# Minibinder design against a DUF2017 family protein

The target was a DUF2017 family protein from an Acidimicrobiales bacterium.

Target sequence: MFGRRVRRHRSGNYTLRIDDQERLLLEHLIPQLRELLMATGPSGAVPEAARRLFPVAYVDEENLEAEYQSLMRDDLLRRRLEQLELLEETLTRDQVSEEELDAWIGAVNDLRLVLGTRLDVSEEDPPALDPTDPDSAPYAVYLYLGDLLGELVAARMD

Starting binder sequence: SEELEKLKKEARELVVKYVGQGDPEIQEKAYEAMKKIIKKFKENGFIDEARKIFKIAAKYIFAGNPEIKKKAKELVKKELGEDN

Here is the predicted structure of the unmutated complex.
């Protein structure tokens, strides 16, 4: 991690130093997340890759969990799509508001959760990643999203 | 101060490690780690700084789990006081 991509100013806005390569990567990932979210539908099953976006609220309480999912899924889906749209709309900006930064945080977090699920990554038992392996490219993206996410939240914590 | 910056770095590292982790077991680990770092801020007298930091950290670490997020927000209020 070299230098700070995201800085808070006294005005309450944030400066983003996102280069063209980073921007192109995010542009590539956004439609994939949108498609996954759209596949989740209000009454449909949650795709496996999206399972961590809709976590269980009531473990071992089937009736409460069913009621929670029936009431909250549409709202959660709508909010995630709104965050993703705002990320897309502001992707080329070099300054964003606090609200826009929060959308960046949420959408980048969702991208990382989906990718981590697809790669079956967990803290407790991380895979033996080798960045020199040509098949490690998805893992490199996962690590990059983590680094970006950390800088976004750190700026928000300043 | 140098000590405050070290603790801020610890808080940042906590966020980077645990944000984007939807697994409830990992989220409970994050909650316990957050408690430990809050204690360090308190022991050094950085109450106001910690309150600001951990309100944001709890918001984003536990974004996908309303129950743990509520518990984490209540912890921040209990240990570090209310915003005003």
């Amino acid at each position: 991690m070299f230098g700070r991509r995201v800085r808070r100013h006294r005005s309450g806005n944030y400066t983003l130093r996102i280069d063209d390569q980073e921007r192109l990567l995010l542009e590539h990932l956004i439609p994939q997340l949108r498609e996954l979210l759209m596949a989740t539908g209000p009454s449909g099953a949650v795709p496996e890759a999206a399972r961590r976006l809709f976590p269980v609220a009531y473990v071992d309480e089937e009736n409460l969990e069913a009621e929670y999912q029936s009431l909250m899924r549409d709202d959660l889906l709508r909010r995630r799509l709104e965050q993703l749209e705002l990320l897309e709309e502001t992707l080329t900006r070099d300054q964003v508001s606090e609200e826009e930064l929060d959308a960046w945080i949420g959408a980048v977090n969702d991208l990382r959760l989906v990718l981590g699920t697809r790669l079956d990554v967990s803290e407790e038992d991380p895979p033996a990643l080798d960045p020199t392996d040509p098949d490690s490219a998805p893992y490199a993206v996962y690590l990059y999203l983590g680094d970006l996410l950390g800088e976004l939240v750190a700026a928000r914590m300043d | 101060s140098e000590e405050l910056e070290k603790l801020k770095k610890e808080a940042r590292e906590l966020v980077v490690k645990y944000v984007g982790q939807g697994d409830p077991e990992i989220q409970e680990k994050a909650y316990e780690a957050m408690k430990k770092i809050i204690k360090k801020f308190k022991e050094n007298g950085f109450i106001d700084e910690a309150r600001k930091i951990f309100k944001i950290a709890a918001k984003y670490i536990f974004a996908g789990n309303p129950e743990i997020k509520k518990k984490a927000k209540e912890l921040v209020k209990k240990e570090l006081g209310e915003d005003n």

All structures and changes in binding described here were computed, not measured.

Mutant 1. The edits were R12W and I56P. In the starting binder, R12 in helix 1 rested against target A154, and I56 in helix 3 against target R156 and M157. The mutant came out far behind in the prediction. It could not be placed reliably on the target. Proline may have disrupted helix 3, or tryptophan may have been too bulky.

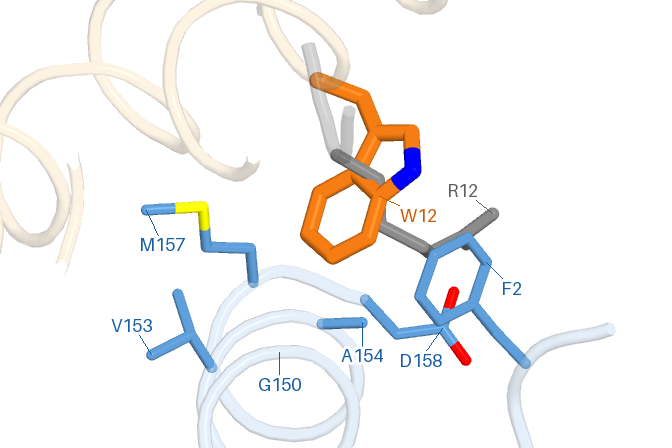
R12W near target A154 and M157, with the old side chain in gray, the new one in orange and target residues in blue. In every panel, a dashed line is a polar contact in that particular model; the description keeps to bonds found in a majority of the models.

Mutant 2. This combined A11W, G22I and K29L. A11 in helix 1 grazed target M157, loop residue G22 grazed target R52 and L113, and K29 in helix 2 formed a salt bridge with target E124. Predicted binding was greatly reduced. No dependable pose emerged, but crowding at two formerly small residues and loss of the salt bridge were both plausible causes.

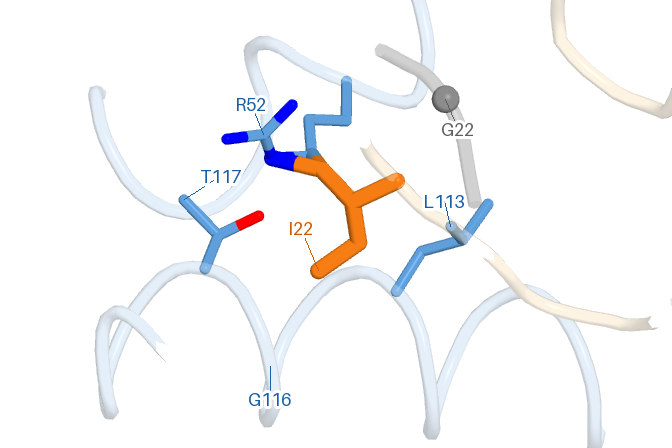
G22I beside target R52, L113, G116 and T117.

Mutant 3. R12Y, V15L and G22H were made together. R12 contacted target A154, V15 in helix 1 sat on target V153 and M157, and G22 skimmed target R52 and L113. By the score, the mutant was far inferior. Its placement was again uncertain. Replacing G22 may have strained the loop, although no edit was tested alone.

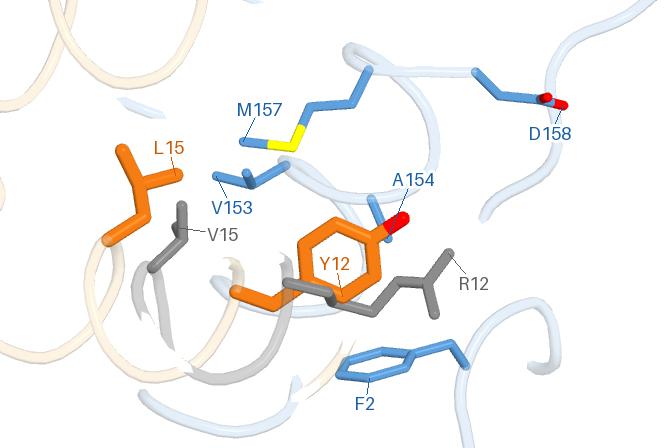
R12Y and V15L facing target V153, A154 and M157.

Mutant 4. The edits were I26D, Y60A and G64L. I26 in helix 2 brushed target S122 and E123, and loop residue G64 brushed target P55. Y60 in helix 3 hydrogen-bonded to target D102 and lay against I105 and V153. Predicted binding was essentially unchanged, so the starting design remained the current lead. The binder shifted, D26 and A60 made no lasting contacts, and L64 reached target L76 and R80. That new packing may have offset the missing tyrosine.

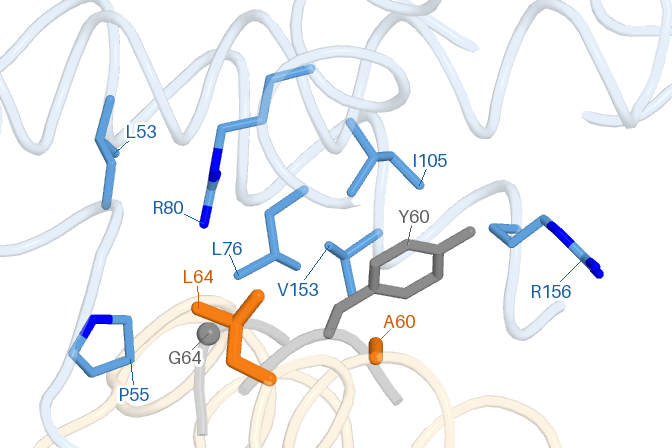
G64L and Y60A with target L76, R80, I105 and V153.

Mutant 5. This carried R12E, K59E and Y60F. R12 touched target A154, while K59 in helix 3 paired with target D102 but lay near the like-charged R156. Y60 hydrogen-bonded to target D102 and touched I105 and V153. Predicted affinity increased, and all three edits entered the current lead. In a shifted pose, E12 contacted target A154 and M157, E59 made no steady contact, and F60 packed against target D102, I105 and R156. The backbone of binder V16 gained a hydrogen bond to target R112. Less repulsion from R156 or better seating of the ring could have helped.

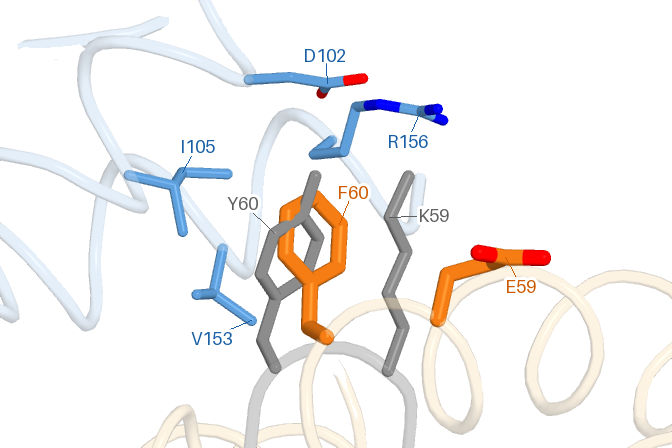
Y60F and K59E near target D102, I105, V153 and R156.

Mutant 6. The edits were I53R and G64D. In the current lead, I53 in helix 3 only grazed target M157, and G64 lightly touched target P55, Y68 and L76. The mutant came out ahead in the prediction and became the current lead. R53 lay against target M157 and hydrogen-bonded to its backbone, while D64 touched target L76 and formed salt bridges with R79 and R80. Binder K52 gained a hydrogen bond to the backbone of target D158. Both edits apparently turned marginal contacts into polar anchors, though their shares could not be separated.

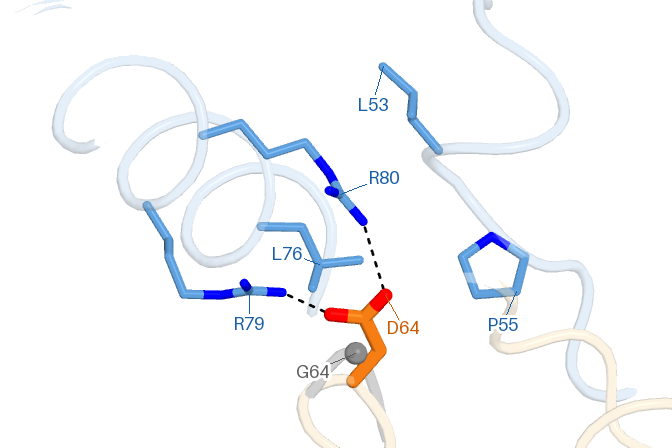
G64D beside target L76, R79 and R80.

Mutant 7. V15M was paired with D64E. V15 sat on target V153 and M157, and D64 contacted target L76, R79 and R80. Predicted affinity stayed about level, and neither edit was kept. M15 retained the same partners, while E64 kept both salt bridges but lost the L76 packing. This suggested that the charge at 64 mattered more than side-chain length.

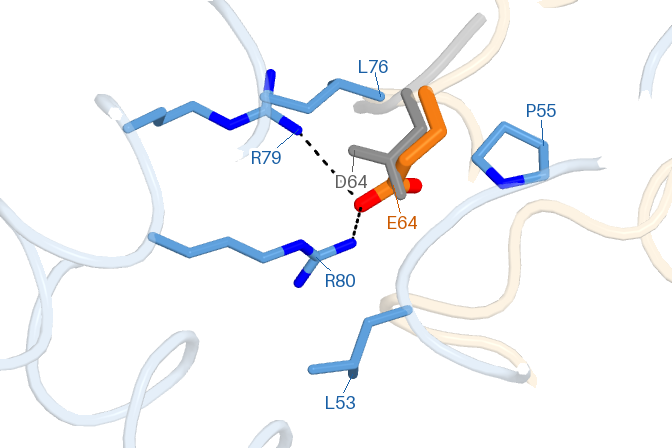
D64E with target L76, R79 and R80.

Mutant 8. This combined E12P, G20M and P24E. E12 touched target A154 and M157, loop residue G20 skimmed target R52, R80, N109 and L113, and P24 in helix 2 skimmed target V56 and A57. Predicted binding was reduced. P12 added target V153, M20 reached target G106 and N109, and E24 made no steady contact. Proline within helix 1, or lost glycine flexibility in the loop, may have outweighed the added packing.

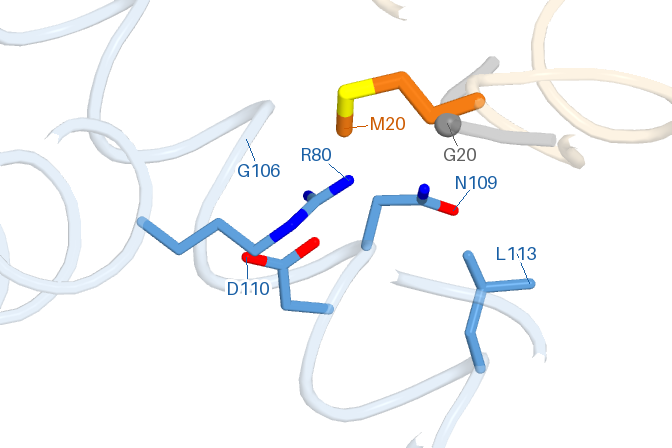
G20M near target G106, N109 and L113.

Mutant 9. The edits were V16Q, K17Q and R53F. In helix 1, V16 packed against target L149 and V153 while its backbone bonded to R112, and K17 lay along target E123 and E124. R53 held the backbone of target M157. Predicted affinity decreased sharply. No reliable pose was found. The edits had put a polar group at a hydrophobic contact, removed a positive charge near two glutamates and eliminated a hydrogen-bond donor, any of which could have mattered.

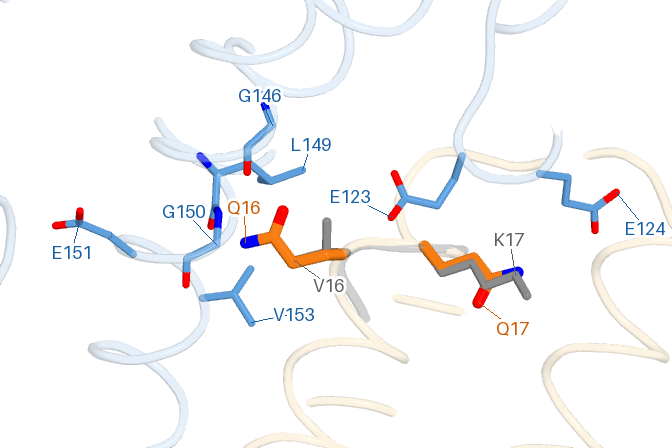
V16Q and K17Q, overlaid on the current lead's pose, with target E123, E124, L149 and V153.

Mutant 10. E12M was made with V16I. E12 contacted target A154 and M157, and V16 contacted target R112, L149 and V153. The mutant was markedly inferior by the score. M12 touched target F2 and A154, while I16 packed only on target G150, without the R112 hydrogen bond. Binder Q21 also lost its contact with target L113. Even one extra carbon at 16 may have unseated helix 1, although E12M could have contributed.

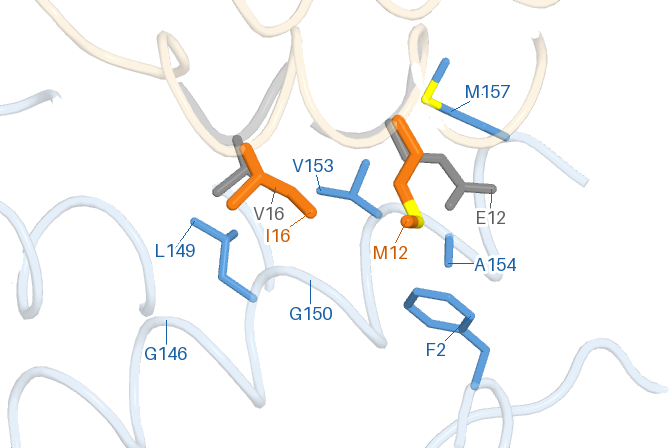
V16I and E12M with target F2, L149, G150 and A154.

Mutant 11. This carried V15I, D23G and I56V. V15 rested on target V153 and M157, loop residue D23 brushed target P55, and I56 rested on target R156 and M157. It came out behind in the prediction. I15 and V56 kept their partners, and G23 remained peripheral. However, binder V16 lost target V153 and binder F60 lost target R156, suggesting that small changes in shape had loosened nearby packing.

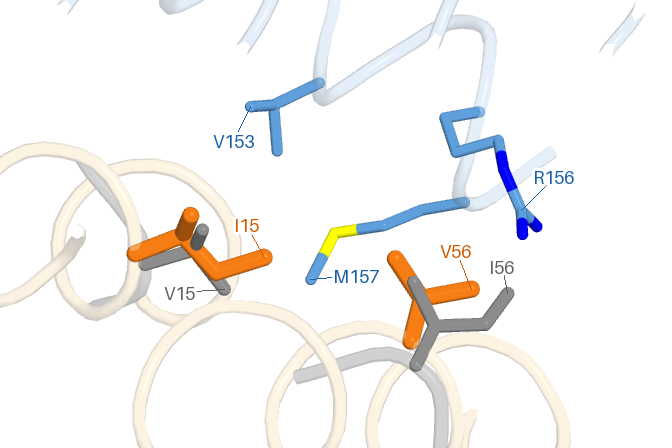
V15I and I56V against target V153, R156 and M157.

Mutant 12. The edits were K29F and R53G. K29 had no steady target contact in the current lead, whereas R53 packed against target M157 and bonded to its backbone. Predicted binding was much reduced. F29 stayed clear of the target, G53 only grazed M157, and binder Q21 lost target L113. Losing the arginine's hold was a likely cause, and glycine may also have weakened helix 3.

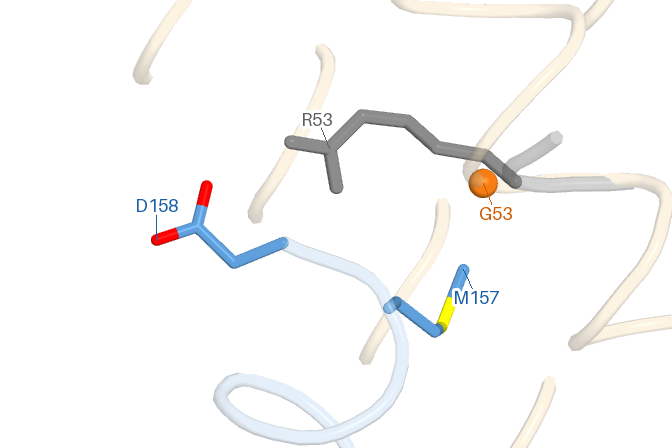
R53G near target M157 and D158.

Mutant 13. This combined E12K, K29R and R53L. E12 touched target A154 and M157, K29 had no regular partner, and R53 bonded to the backbone of target M157. There was a large decrease in predicted affinity. K12 added target F2 and a salt bridge to D158, R29 stayed unengaged, and L53 touched M157 without the hydrogen bond. Binder V16 lost target R112 and L149, and binder Q21 lost target L113. The new salt bridge apparently could not make up for these losses.

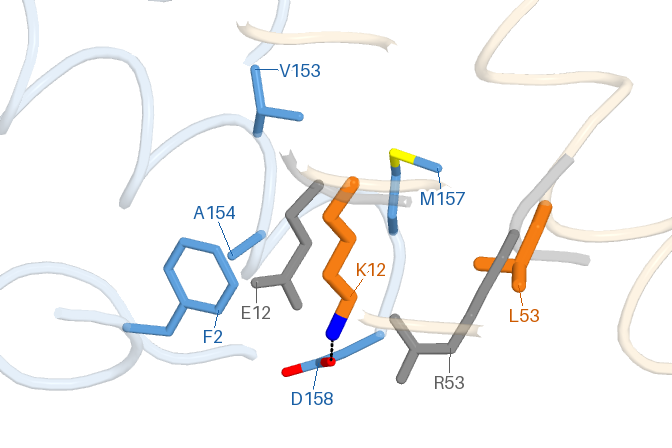
E12K and R53L with target F2, A154, M157 and D158.

Mutant 14. V16Y was paired with R53V. V16 engaged target R112, L149 and V153, and R53 engaged target M157. The pair came out far behind in the prediction. Y16 traded the valine's partners for target F2, E123, G146 and G150, and V53 scarcely reached M157. Binder K52 also lost its bond to target D158. The ring was probably too large for the valine's site, and V53 could not replace the arginine's hydrogen bond.

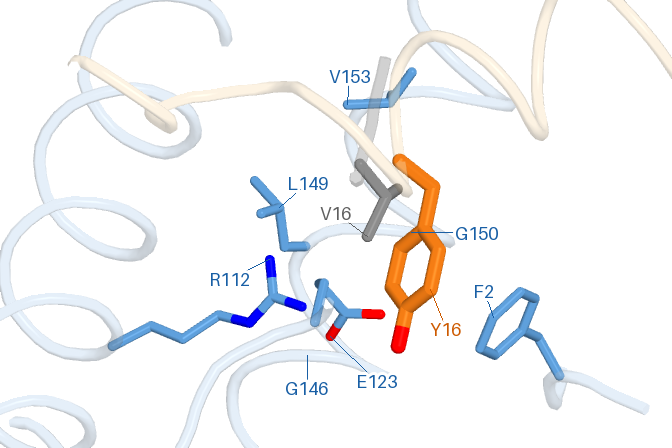
V16Y among target F2, E123, G146 and G150.

Mutant 15. The edits were A11S and I56L. A11 brushed target M157, and I56 packed against target R156 and M157. The mutant was about even with the current lead by the score and was not adopted. Both new residues kept the same contacts, although binder K52 lost its bond to target D158. Leucine, similar in size and hydrophobicity, seemed an adequate substitute for isoleucine.

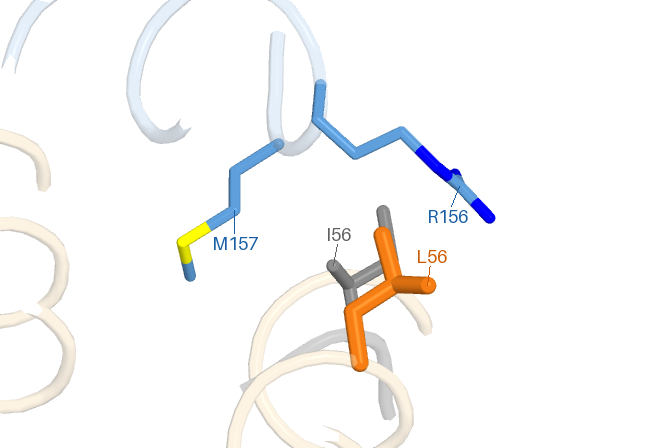
I56L against target R156 and M157.

Mutant 16. This carried V15I, G20T and I56Y. V15 sat on target V153 and M157, G20 skimmed target R52, R80, N109 and L113, and I56 sat on target R156 and M157. Predicted affinity decreased steeply. I15 and Y56 kept their partners, and T20 grazed target N109 and L113. Binder F60 lost target R156, and binder Q21 lost target L113. The tyrosine may have crowded F60, but the smaller V56 had accompanied the same lost contact in mutant 11, which shared V15I.

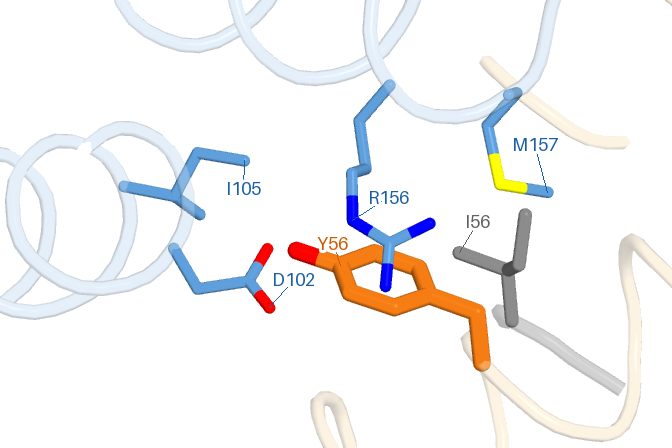
I56Y near target D102, I105, R156 and M157.

Mutant 17. Q21L was made with F60W. Loop residue Q21 lay against target L113, and F60 against target D102, I105 and R156. The result was far inferior by the score. L21 still touched L113, and W60 kept D102 and I105 but not R156. The larger ring may have fitted poorly, though the contacts did not explain so large a drop.

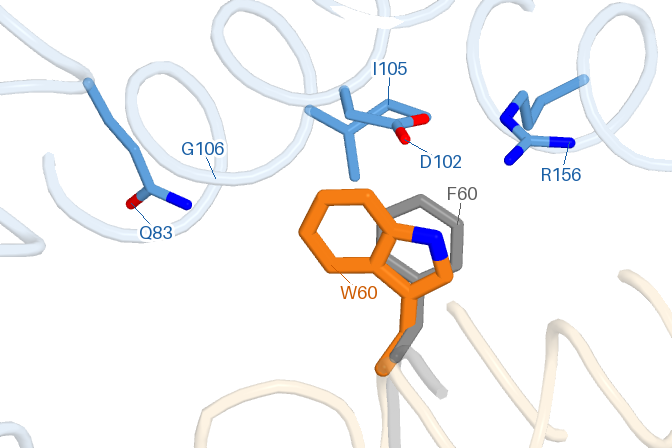
F60W with target D102, I105 and R156.

Mutant 18. The edits were V15E, D23E and K29R. V15 packed against target V153 and M157, D23 brushed target P55, and K29 had no steady partner. Predicted binding was severely reduced. E15 only skimmed the valine's partners, while E23 and R29 remained marginal. Binder E12, V16 and Q21 lost their links to target A154, R112 and L113, respectively. A charge on this hydrophobic patch probably displaced helix 1.

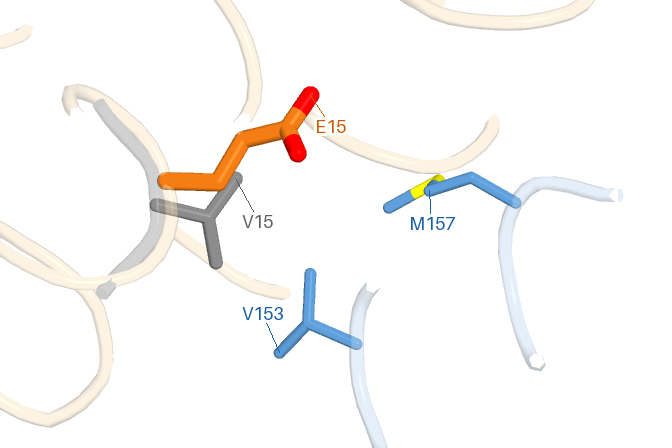
V15E facing target V153 and M157.

The best design overall was mutant 6, which carried R12E, I53R, K59E, Y60F and G64D. Its interface was modelled with confidence, and it came out far ahead of the starting binder in the prediction.

Final binder sequence: SEELEKLKKEAEELVVKYVGQGDPEIQEKAYEAMKKIIKKFKENGFIDEARKRFKIAAEFIFADNPEIKKKAKELVKKELGEDN

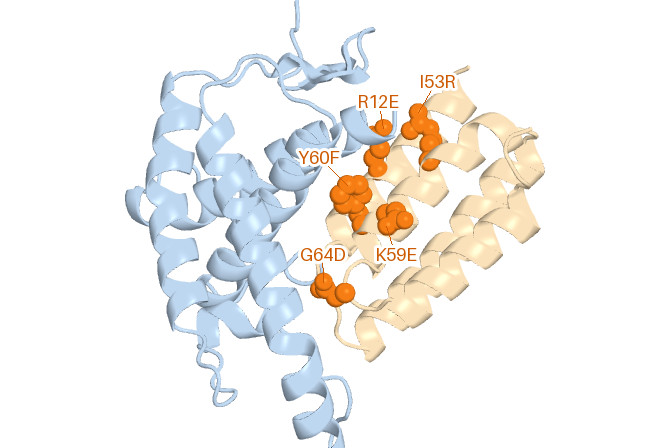
The final complex, with the target in pale blue, the binder in pale orange and side chains that differ from the start as orange spheres.

The predictions favored aliphatic packing on the target helix bearing L149, V153 and M157: valine or methionine at binder position 15, valine at 16, and isoleucine or leucine at 56. They favored phenylalanine at 60 against target I105 and R156, and glutamate at 12 and 59. Polar anchors completed the interface, with arginine at 53 bonding to the backbone of target M157 and an acid at 64 pairing with target R79 and R80. The backbone bond from binder V16 to target R112 and the contact of binder Q21 with target L113 looked worth preserving, as they often vanished in the poorest mutants.

Because edits always came in groups, individual preferences remained inferences. The predictions argued against prolines within the contact helices, a charge at 15, larger residues at 16, aromatics at 12 or 56, tryptophan at 60, and replacement of binder R53 or the loop glycines at 20 and 22.